# A nanobody against a Phascolarctobacterium endonuclease domain

The starting design is a nanobody that rests its three CDR loops and part of its framework on a mostly helical face of an endonuclease domain-containing protein from Phascolarctobacterium. All structures and binding outcomes here are computational estimates, and none has been measured.

Target sequence: MSTKILYNGQNKENARYLRKNMTRQERKIWYDFLRNHKYKWYRQRRIGNYIVDFYCDKLHLVIEIDGGQHYEERQKAYDEERTKMLNNNGIEVIRIANNEVDRNLLGVCQYLELRIENMQ

Starting design: EVQLVESGGGLVQPGGSLTLSCAASGFTSGINAWAWYRQAPGKKRELVAGVFSSGSTEYMDSVKGRFTISRDNAKNSVYLQMNSLRAEDTAVYYCAAVSSSLTSGGYWGQGTLVTVSS

Here is the predicted structure of the unmutated complex.
């Protein structure tokens, strides 16, 4: 069952801005892995009131590139609320730390592929 | 040739503990990440936990706080410490590994059965 995600004009403009201003780690994942992946991925996709790093509609899957394990409580609470909203809409979330992308991009891409292949 | 061999499965009562082990042989390059998956009868295979070479981990929600994944690079091994076991943890558990020589998917063990039953 596919889930339709509603967009409005304000959120569309924010998504365009974020696509133009991806972080270094997000660019690595997009250009080295997701852009040419066998499934269609969208960058900086609006879902509900949140903009997610990468989304695949066919898999109902979000990939997020996050900063480290020890971030502030406000950031942690925001990320947890975001994940709960996505899960309530049948969307799974994989979170990858920024430092793993920087340290071992190949390993991250291989791990993501393992995770994706096991969703079929 | 590359081989992953799981061990440590068995029958245990609810609330009990088990440690699963998986040893790798035949890899010509380092192991970038390990994962434990499980498959219960009639259900899809699902991720239980994963660990990167840095030690960074992820867990499925239902096992957080009860299960701990760890790796020993010197022994080319991964472990899953399972505490506070519940009947719904009954499954065949598979280890998987990815290395720099993989192009897609991963290497998999043949699985070890964990049964949680009174």

Numbering runs sequentially along each chain, without an antibody scheme. In the binder's CDR1, Asn32 hydrogen-bonds to target Asn104 and Gln110. In CDR2, Ser54 bonds to target Glu100, while Phe52 and Glu58 meet target Tyr111. CDR3 lies against target Gln110 and Leu114, and the framework reaches along the same helix to target Asn118.

Each variant is built on the working design, the best so far, and compared with it. Substitutions carry forward only when the variant improves predicted binding.

## The CDR loops and the target helices

The first variant changes Asn32 to Thr, Glu58 to Gly and Ser100 to Ile. Asn32 bonds to target Asn104 and Gln110, Glu58 bonds to target Tyr111 and forms a salt bridge with Arg115, and Ser100 grazes target Leu106 and Gln110. This variant's affinity is estimated to be far lower than that of the starting design. It cannot be placed reliably on the target, so contacts cannot show which substitution is responsible.

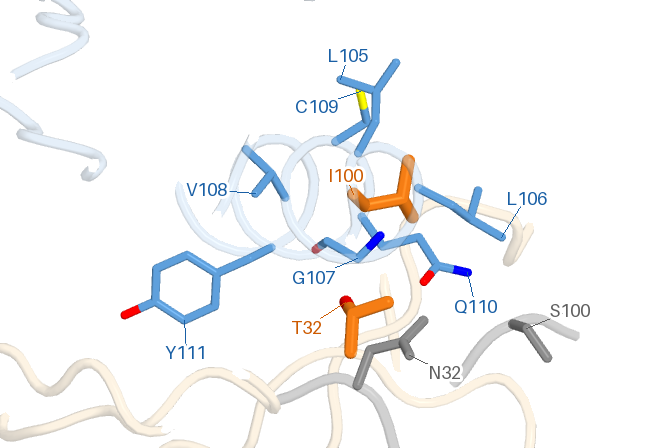
Ser100 to Ile and Asn32 to Thr are overlaid on the earlier pose near target Leu106 and Gln110, with old side chains gray, new ones orange and target residues blue. Throughout, dashed lines are the polar contacts of just the one model drawn; the text counts only contacts that most of the models share.

In CDR3, Leu102 to Arg and Gly105 to Asp replace residues that only brush target Gln110 and Glu117, respectively. The prediction: a better binder, which becomes the working design. Arg102 remains marginal and Asp105 makes no lasting contact, leaving the gain unexplained.

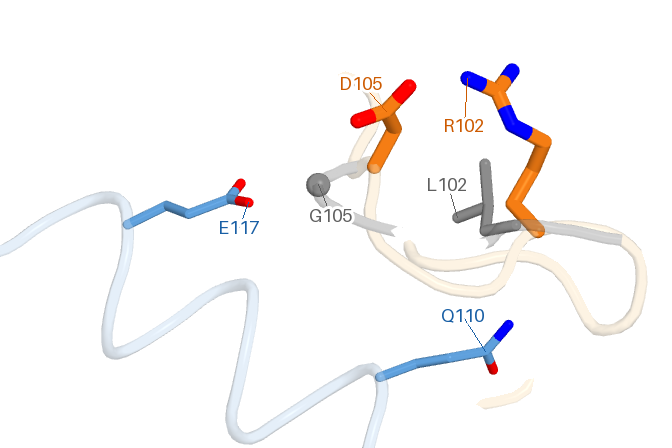
Leu102 to Arg and Gly105 to Asp appear with target Gln110 and Glu117.

Next come Ser53 to Gly, Ser56 to Gly and Arg102 to Ser. Both original serines skim target Glu100, and Arg102 skims target Gln110. Here the substitutions raise predicted binding greatly, and all are kept. The Gly56 backbone now bonds to target Glu100, and binder Ser104 settles against target Glu113. CDR2 may fit better around the glutamate, although no single substitution can be credited.

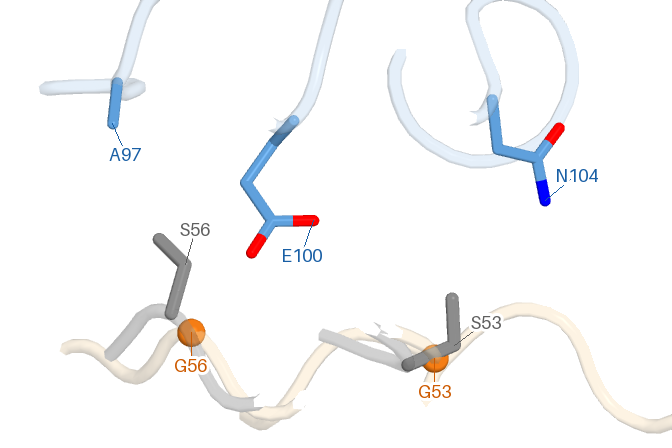
Ser56 to Gly and Ser53 to Gly appear with target Ala97, Glu100 and Asn104.

## CDR2 and target Glu100

Asn32 to Thr, Ala35 to Ile and Ser54 to Ala alter the partner of target Asn104 and Gln110, a faint contact with target Tyr111 and Leu114, and a hydrogen bond to target Glu100. Estimated affinity falls far below that of the working design. Ile35 meets target Tyr111 and Ala54 bonds to target Glu100 through its backbone, but Thr32 only rests against target Gly107. Losing the Asn32 bonds with nothing in their place may contribute.

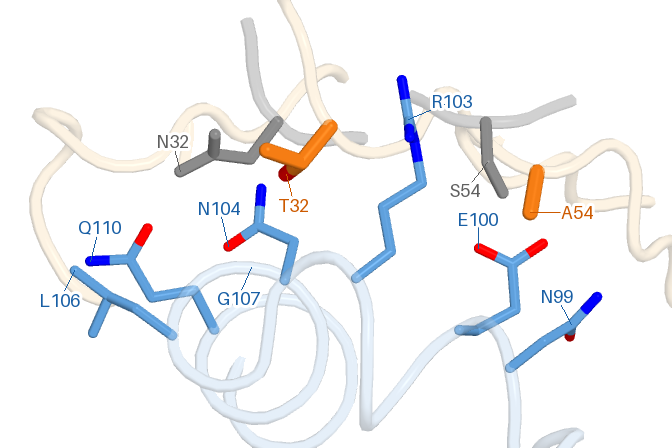
Asn32 to Thr and Ser54 to Ala appear with target Glu100, Asn104 and Gln110.

Another variant combines Asn32 to Ser, Phe52 to Leu and Glu58 to Gly. Besides the polar contacts of Asn32 and Glu58, this affects a ring lying against target Ile96, Glu100, Val108 and Tyr111. The computed result: a much worse binder. No dependable pose emerges, and the three effects cannot be separated here.

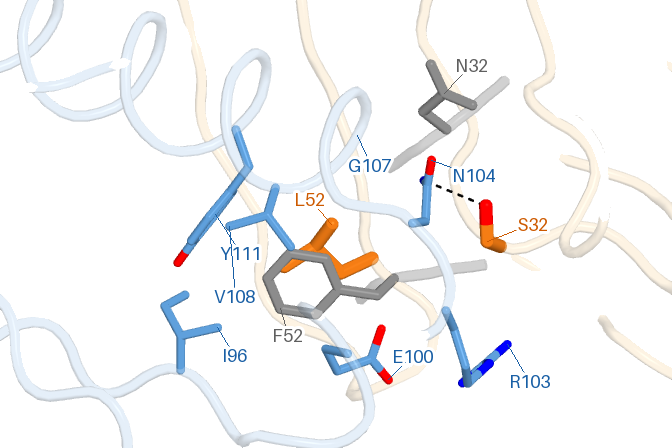
Phe52 to Leu and Asn32 to Ser appear with target Ile96, Asn104 and Tyr111.

Ser54 to Ala is then joined by Gly56 to Ser and Asp105 to Gly. Ser54 and the Gly56 backbone bond to target Glu100, while Asp105 hardly reaches target Leu114 and Glu117. This combination raises modelled binding and becomes the working design. The backbone from Gly53 through Ser56 now bonds to target Glu100, as does the Ser56 hydroxyl, and the Gly105 backbone bonds to target Glu117. Backbone amides are good donors to a carboxylate, so this cradle plausibly explains the gain.

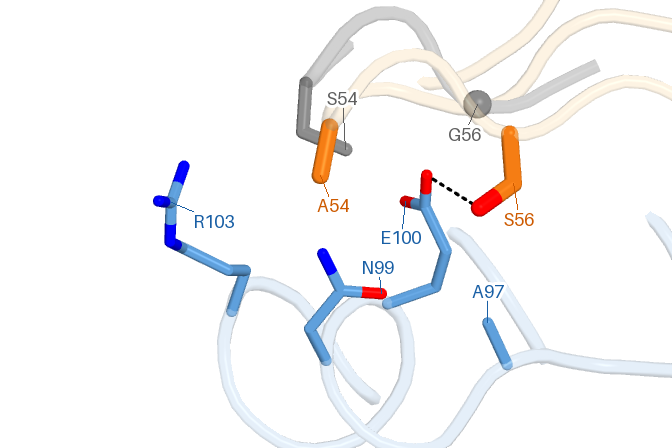
Ser54 to Ala and Gly56 to Ser appear with target Glu100 and Arg103.

Glu58 to Asn shortens and neutralizes the partner of target Tyr111 and Arg115, while Ser100 to Thr changes a slight contact with target Leu106 and Gln110. The variant's affinity is estimated to be far lower than the working design's. Its placement is uncertain, but asparagine cannot form the salt bridge, which is a likely cost.

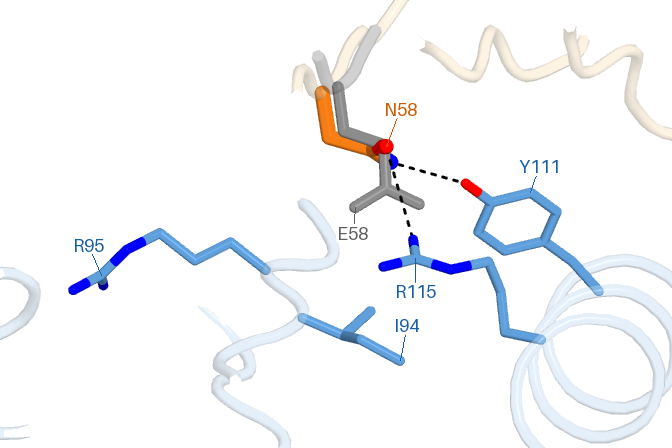
Glu58 to Asn appears with target Tyr111 and Arg115.

## CDR1 and its neighboring loops

Asn32 to Tyr comes with Val98 to Ala and Gly106 to Asn. Asn32 bonds to target Asn104 and Gln110, Val98 lies against target Gln110 and Leu114, and Gly106 grazes that leucine. The prediction: essentially no change in binding. Tyr32 bonds to target Glu100 and covers Arg103, Asn104 and Gly107, while Ala98 and Asn106 touch target Tyr111 and Leu114, respectively. Binder Ser99 and Gly105 lose their backbone bonds to the target, so gains and losses may cancel.

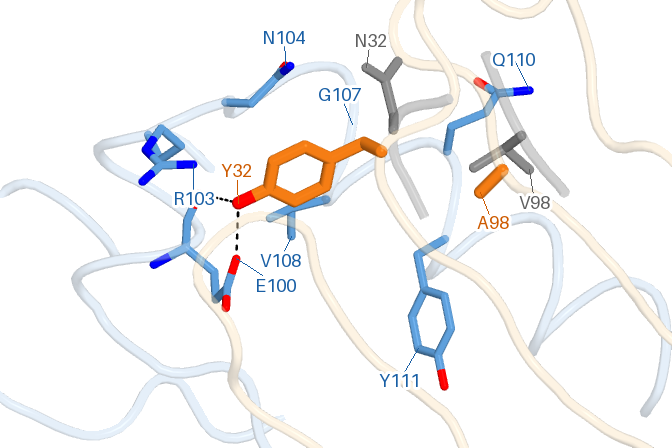
Asn32 to Tyr and Val98 to Ala appear with target Glu100, Asn104 and Gln110.

Phe52 to Leu and Ala54 to Ser replace the ring against target Ile96, Glu100 and Tyr111 and part of the cradle around target Glu100. Here the pair keeps predicted binding about steady. Leu52 trades target Ile96 for Val108, and Ser54 keeps the alanine's contacts. A hydrophobic side chain at binder position 52 apparently need not be aromatic.

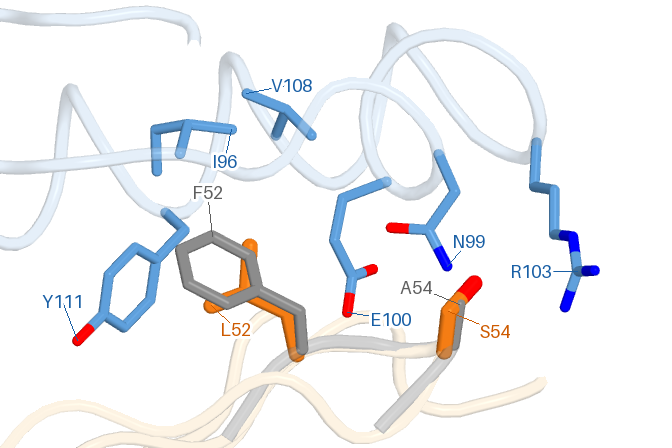
Phe52 to Leu and Ala54 to Ser appear with target Glu100, Val108 and Tyr111.

Trp34 to Arg, Gly55 to Ala and Ser99 to Asn span all three loops. Trp34 scarcely meets target Tyr111, while the Gly55 and Ser99 backbones bond to target Glu100 and Gln110, respectively. Affinity is estimated to be far below the working design's, and no trustworthy pose is found. Position 34 usually faces a nanobody's core, where a charge could be disruptive, but the other substitutions may also matter.

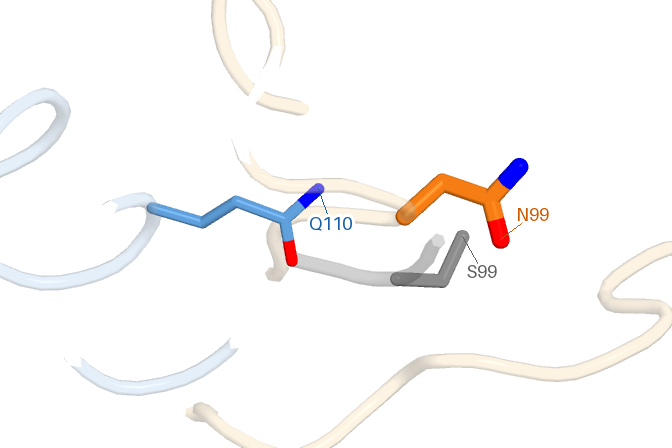
Ser99 to Asn is overlaid on the earlier pose beside target Gln110.

Gly53 to Glu and Ser104 to Thr change one residue whose backbone bonds to target Glu100 and another that brushes target Glu117. The computed result: about the same binding. Glu53 keeps the backbone bond, leans on target Arg103 and bonds to target Asn104, while Thr104 stays peripheral. The added contacts bring no evident benefit.

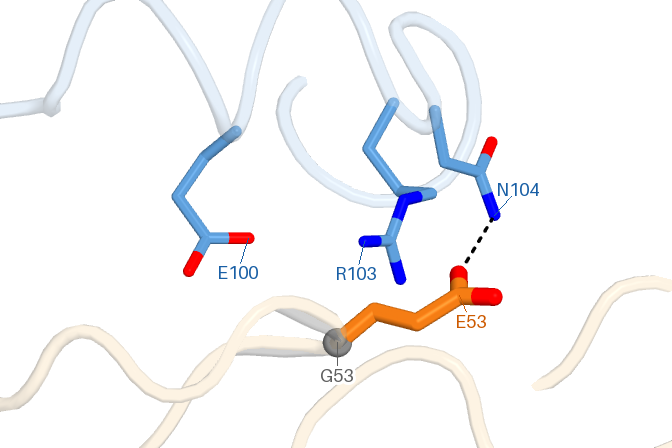
Gly53 to Glu appears with target Glu100, Arg103 and Asn104.

Asn32 to Ser, Gly53 to His and Ser100 to Val revisit the bonds to target Asn104 and Gln110, the cradle, and the fringe near target Leu106. Together they leave modelled binding roughly level. Ser32 keeps the bond to target Asn104 but loses Gln110, which the Val100 backbone picks up, perhaps in compensation. His53 preserves the backbone bond to target Glu100.

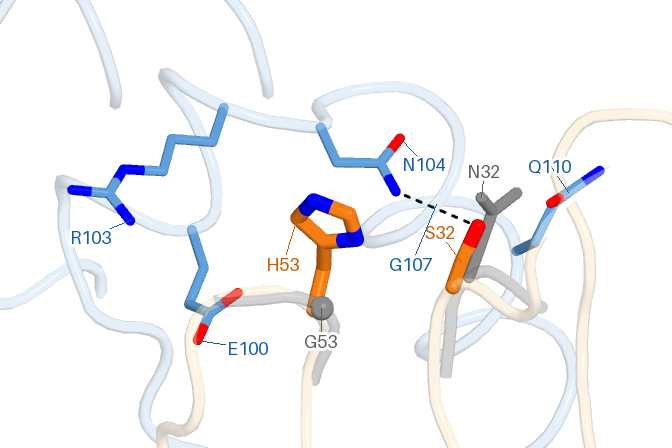
Asn32 to Ser and Gly53 to His appear with target Glu100, Asn104 and Gln110.

## The surface around target Tyr111

Phe52 to Arg, Ala54 to Arg and Ser100 to His replace the ring against target Ile96 and Tyr111, a small residue against target Glu100, and a light contact with target Leu106. This variant's estimated affinity is far lower than the working design's, and its pose is unresolved. Although arginine could complement the glutamate, long charged side chains may suit neither the hydrophobic patch nor the compact cradle.

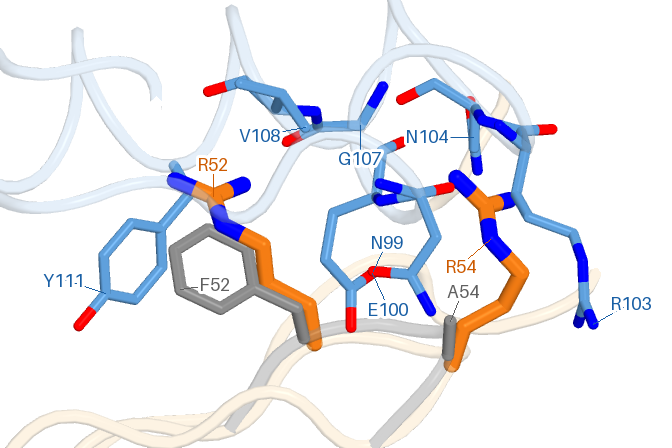
Ala54 to Arg and Phe52 to Arg are overlaid on the earlier pose near target Glu100 and Tyr111.

Gly55 to Phe and Ser56 to Thr both alter residues bonded to target Glu100. The prediction: a much worse binder. Both backbones keep their bonds, and Phe55 lies against target Asn99 and Glu100. However, the glutamate loses its bonds to the position 56 hydroxyl and binder Gly53, along with its packing against Ala54. The added bulk probably distorts the cradle.

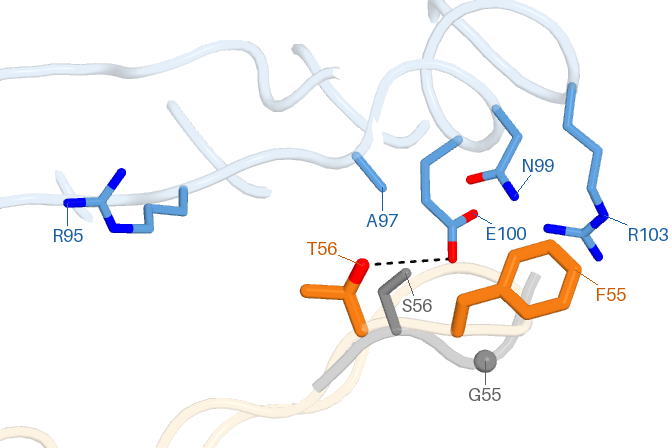
Ser56 to Thr and Gly55 to Phe appear with target Asn99 and Glu100.

Gly50 to Ala adds a methyl group where the binder just reaches target Tyr111, and Phe52 to Tyr adds a hydroxyl to the ring against target Ile96, Glu100 and Tyr111. Here the pair lowers predicted binding sharply. No reliable complex is obtained, but either addition might crowd this patch.

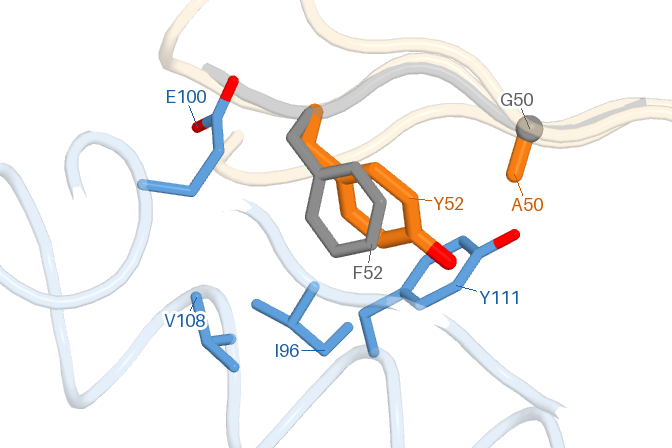
Phe52 to Tyr and Gly50 to Ala are overlaid on the earlier pose near target Ile96 and Tyr111.

Phe52 to Tyr next accompanies Ser56 to Asn and Glu58 to Ile. The original residues cover target Ile96, bond to target Glu100 and pair with target Arg115, respectively. Affinity is estimated to be far lower than that of the working design. With no settled pose and several central contacts changed together, the cause remains open.

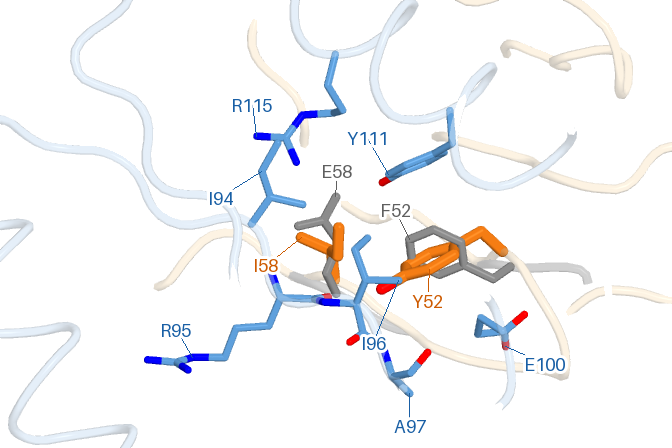
Phe52 to Tyr and Glu58 to Ile are overlaid on the earlier pose near target Ile96, Tyr111 and Arg115.

Glu58 to Trp and Ser100 to Tyr put aromatic rings in place of the partner of target Tyr111 and Arg115 and a serine skimming target Leu106 and Gln110. The computed result: a far worse binder. Its orientation is uncertain, but extra bulk seemingly cannot replace the salt bridge.

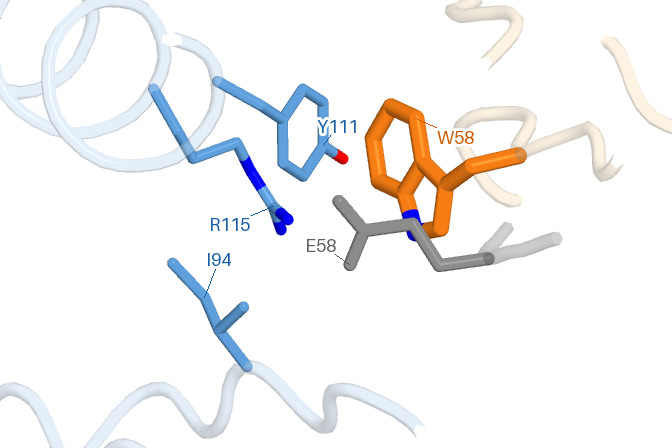
Glu58 to Trp appears with target Ile94, Tyr111 and Arg115.

Val98 to Tyr, Ser102 to Asn and Gly106 to Val all enlarge CDR3 residues. Val98 rests on target Gln110 and Leu114, which Ser102 and Gly106, respectively, only graze. These substitutions lower modelled binding greatly and leave no credible pose. The loop may lack room for so much bulk against the helix.

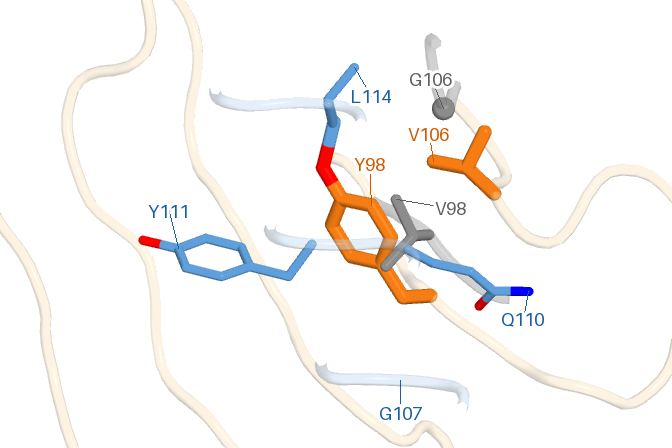
Val98 to Tyr and Gly106 to Val are overlaid on the earlier pose near target Gln110 and Leu114.

Phe52 to Leu and Glu58 to Gly change two neighbors of target Tyr111, the latter also paired with target Arg115. The variant's affinity is estimated to be far lower than the working design's, and it cannot be positioned with confidence. Because Leu52 is tolerated alongside Ser54, losing Glu58 is the likelier cause.

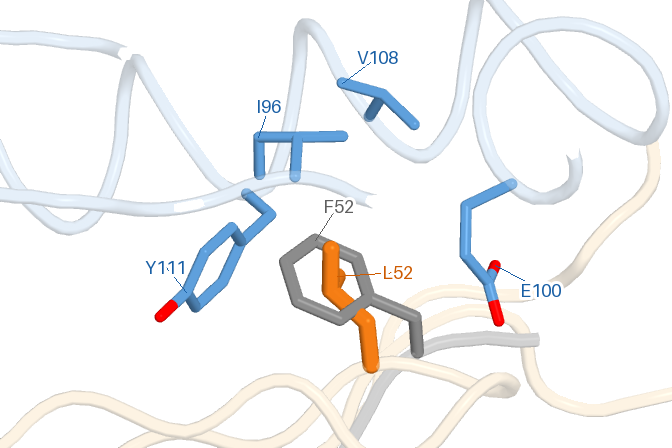
Phe52 to Leu appears with target Ile96, Glu100, Val108 and Tyr111.

## The whole interface

The best design overall is the working design formed by Ser54 to Ala, Gly56 to Ser and Asp105 to Gly. Its net differences from the start are Ser53 to Gly, Ser54 to Ala and Leu102 to Ser. It is predicted to bind far better than the start, through a confidently modelled interface.

Final design: EVQLVESGGGLVQPGGSLTLSCAASGFTSGINAWAWYRQAPGKKRELVAGVFGAGSTEYMDSVKGRFTISRDNAKNSVYLQMNSLRAEDTAVYYCAAVSSSSTSGGYWGQGTLVTVSS

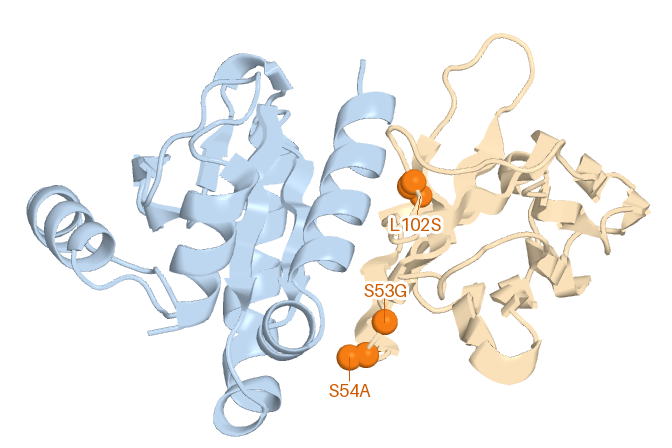
The final complex shows the target in pale blue and the binder in pale orange, with side chains that differ from the start as orange spheres.

The predictions favor a CDR2 whose backbone, from positions 53 to 56, cradles target Glu100, with alanine or serine at 54, glycine at 55 and serine at 56. Position 53 accepts glutamate or histidine as well as glycine. Beside target Tyr111, they favor hydrophobic phenylalanine or leucine at binder position 52, and glutamate at 58 to pair with target Arg115. Every variant lacking Glu58 is predicted to bind far worse, although each carries other substitutions too.

Binder position 32 fares best when it hydrogen-bonds to the target, as asparagine, serine and tyrosine do, and position 98 suits compact valine or alanine. Framework residues Tyr37, Arg45, Leu47 and Trp108 cover target Leu114, Arg115 and Asn118, but alternatives there are untested.

On the evidence of combined substitutions, the predictions favor avoiding threonine at binder position 32, arginine at 34, tyrosine or arginine at 52, added bulk at 54 through 56 or at 98, and above all the loss of glutamate at 58.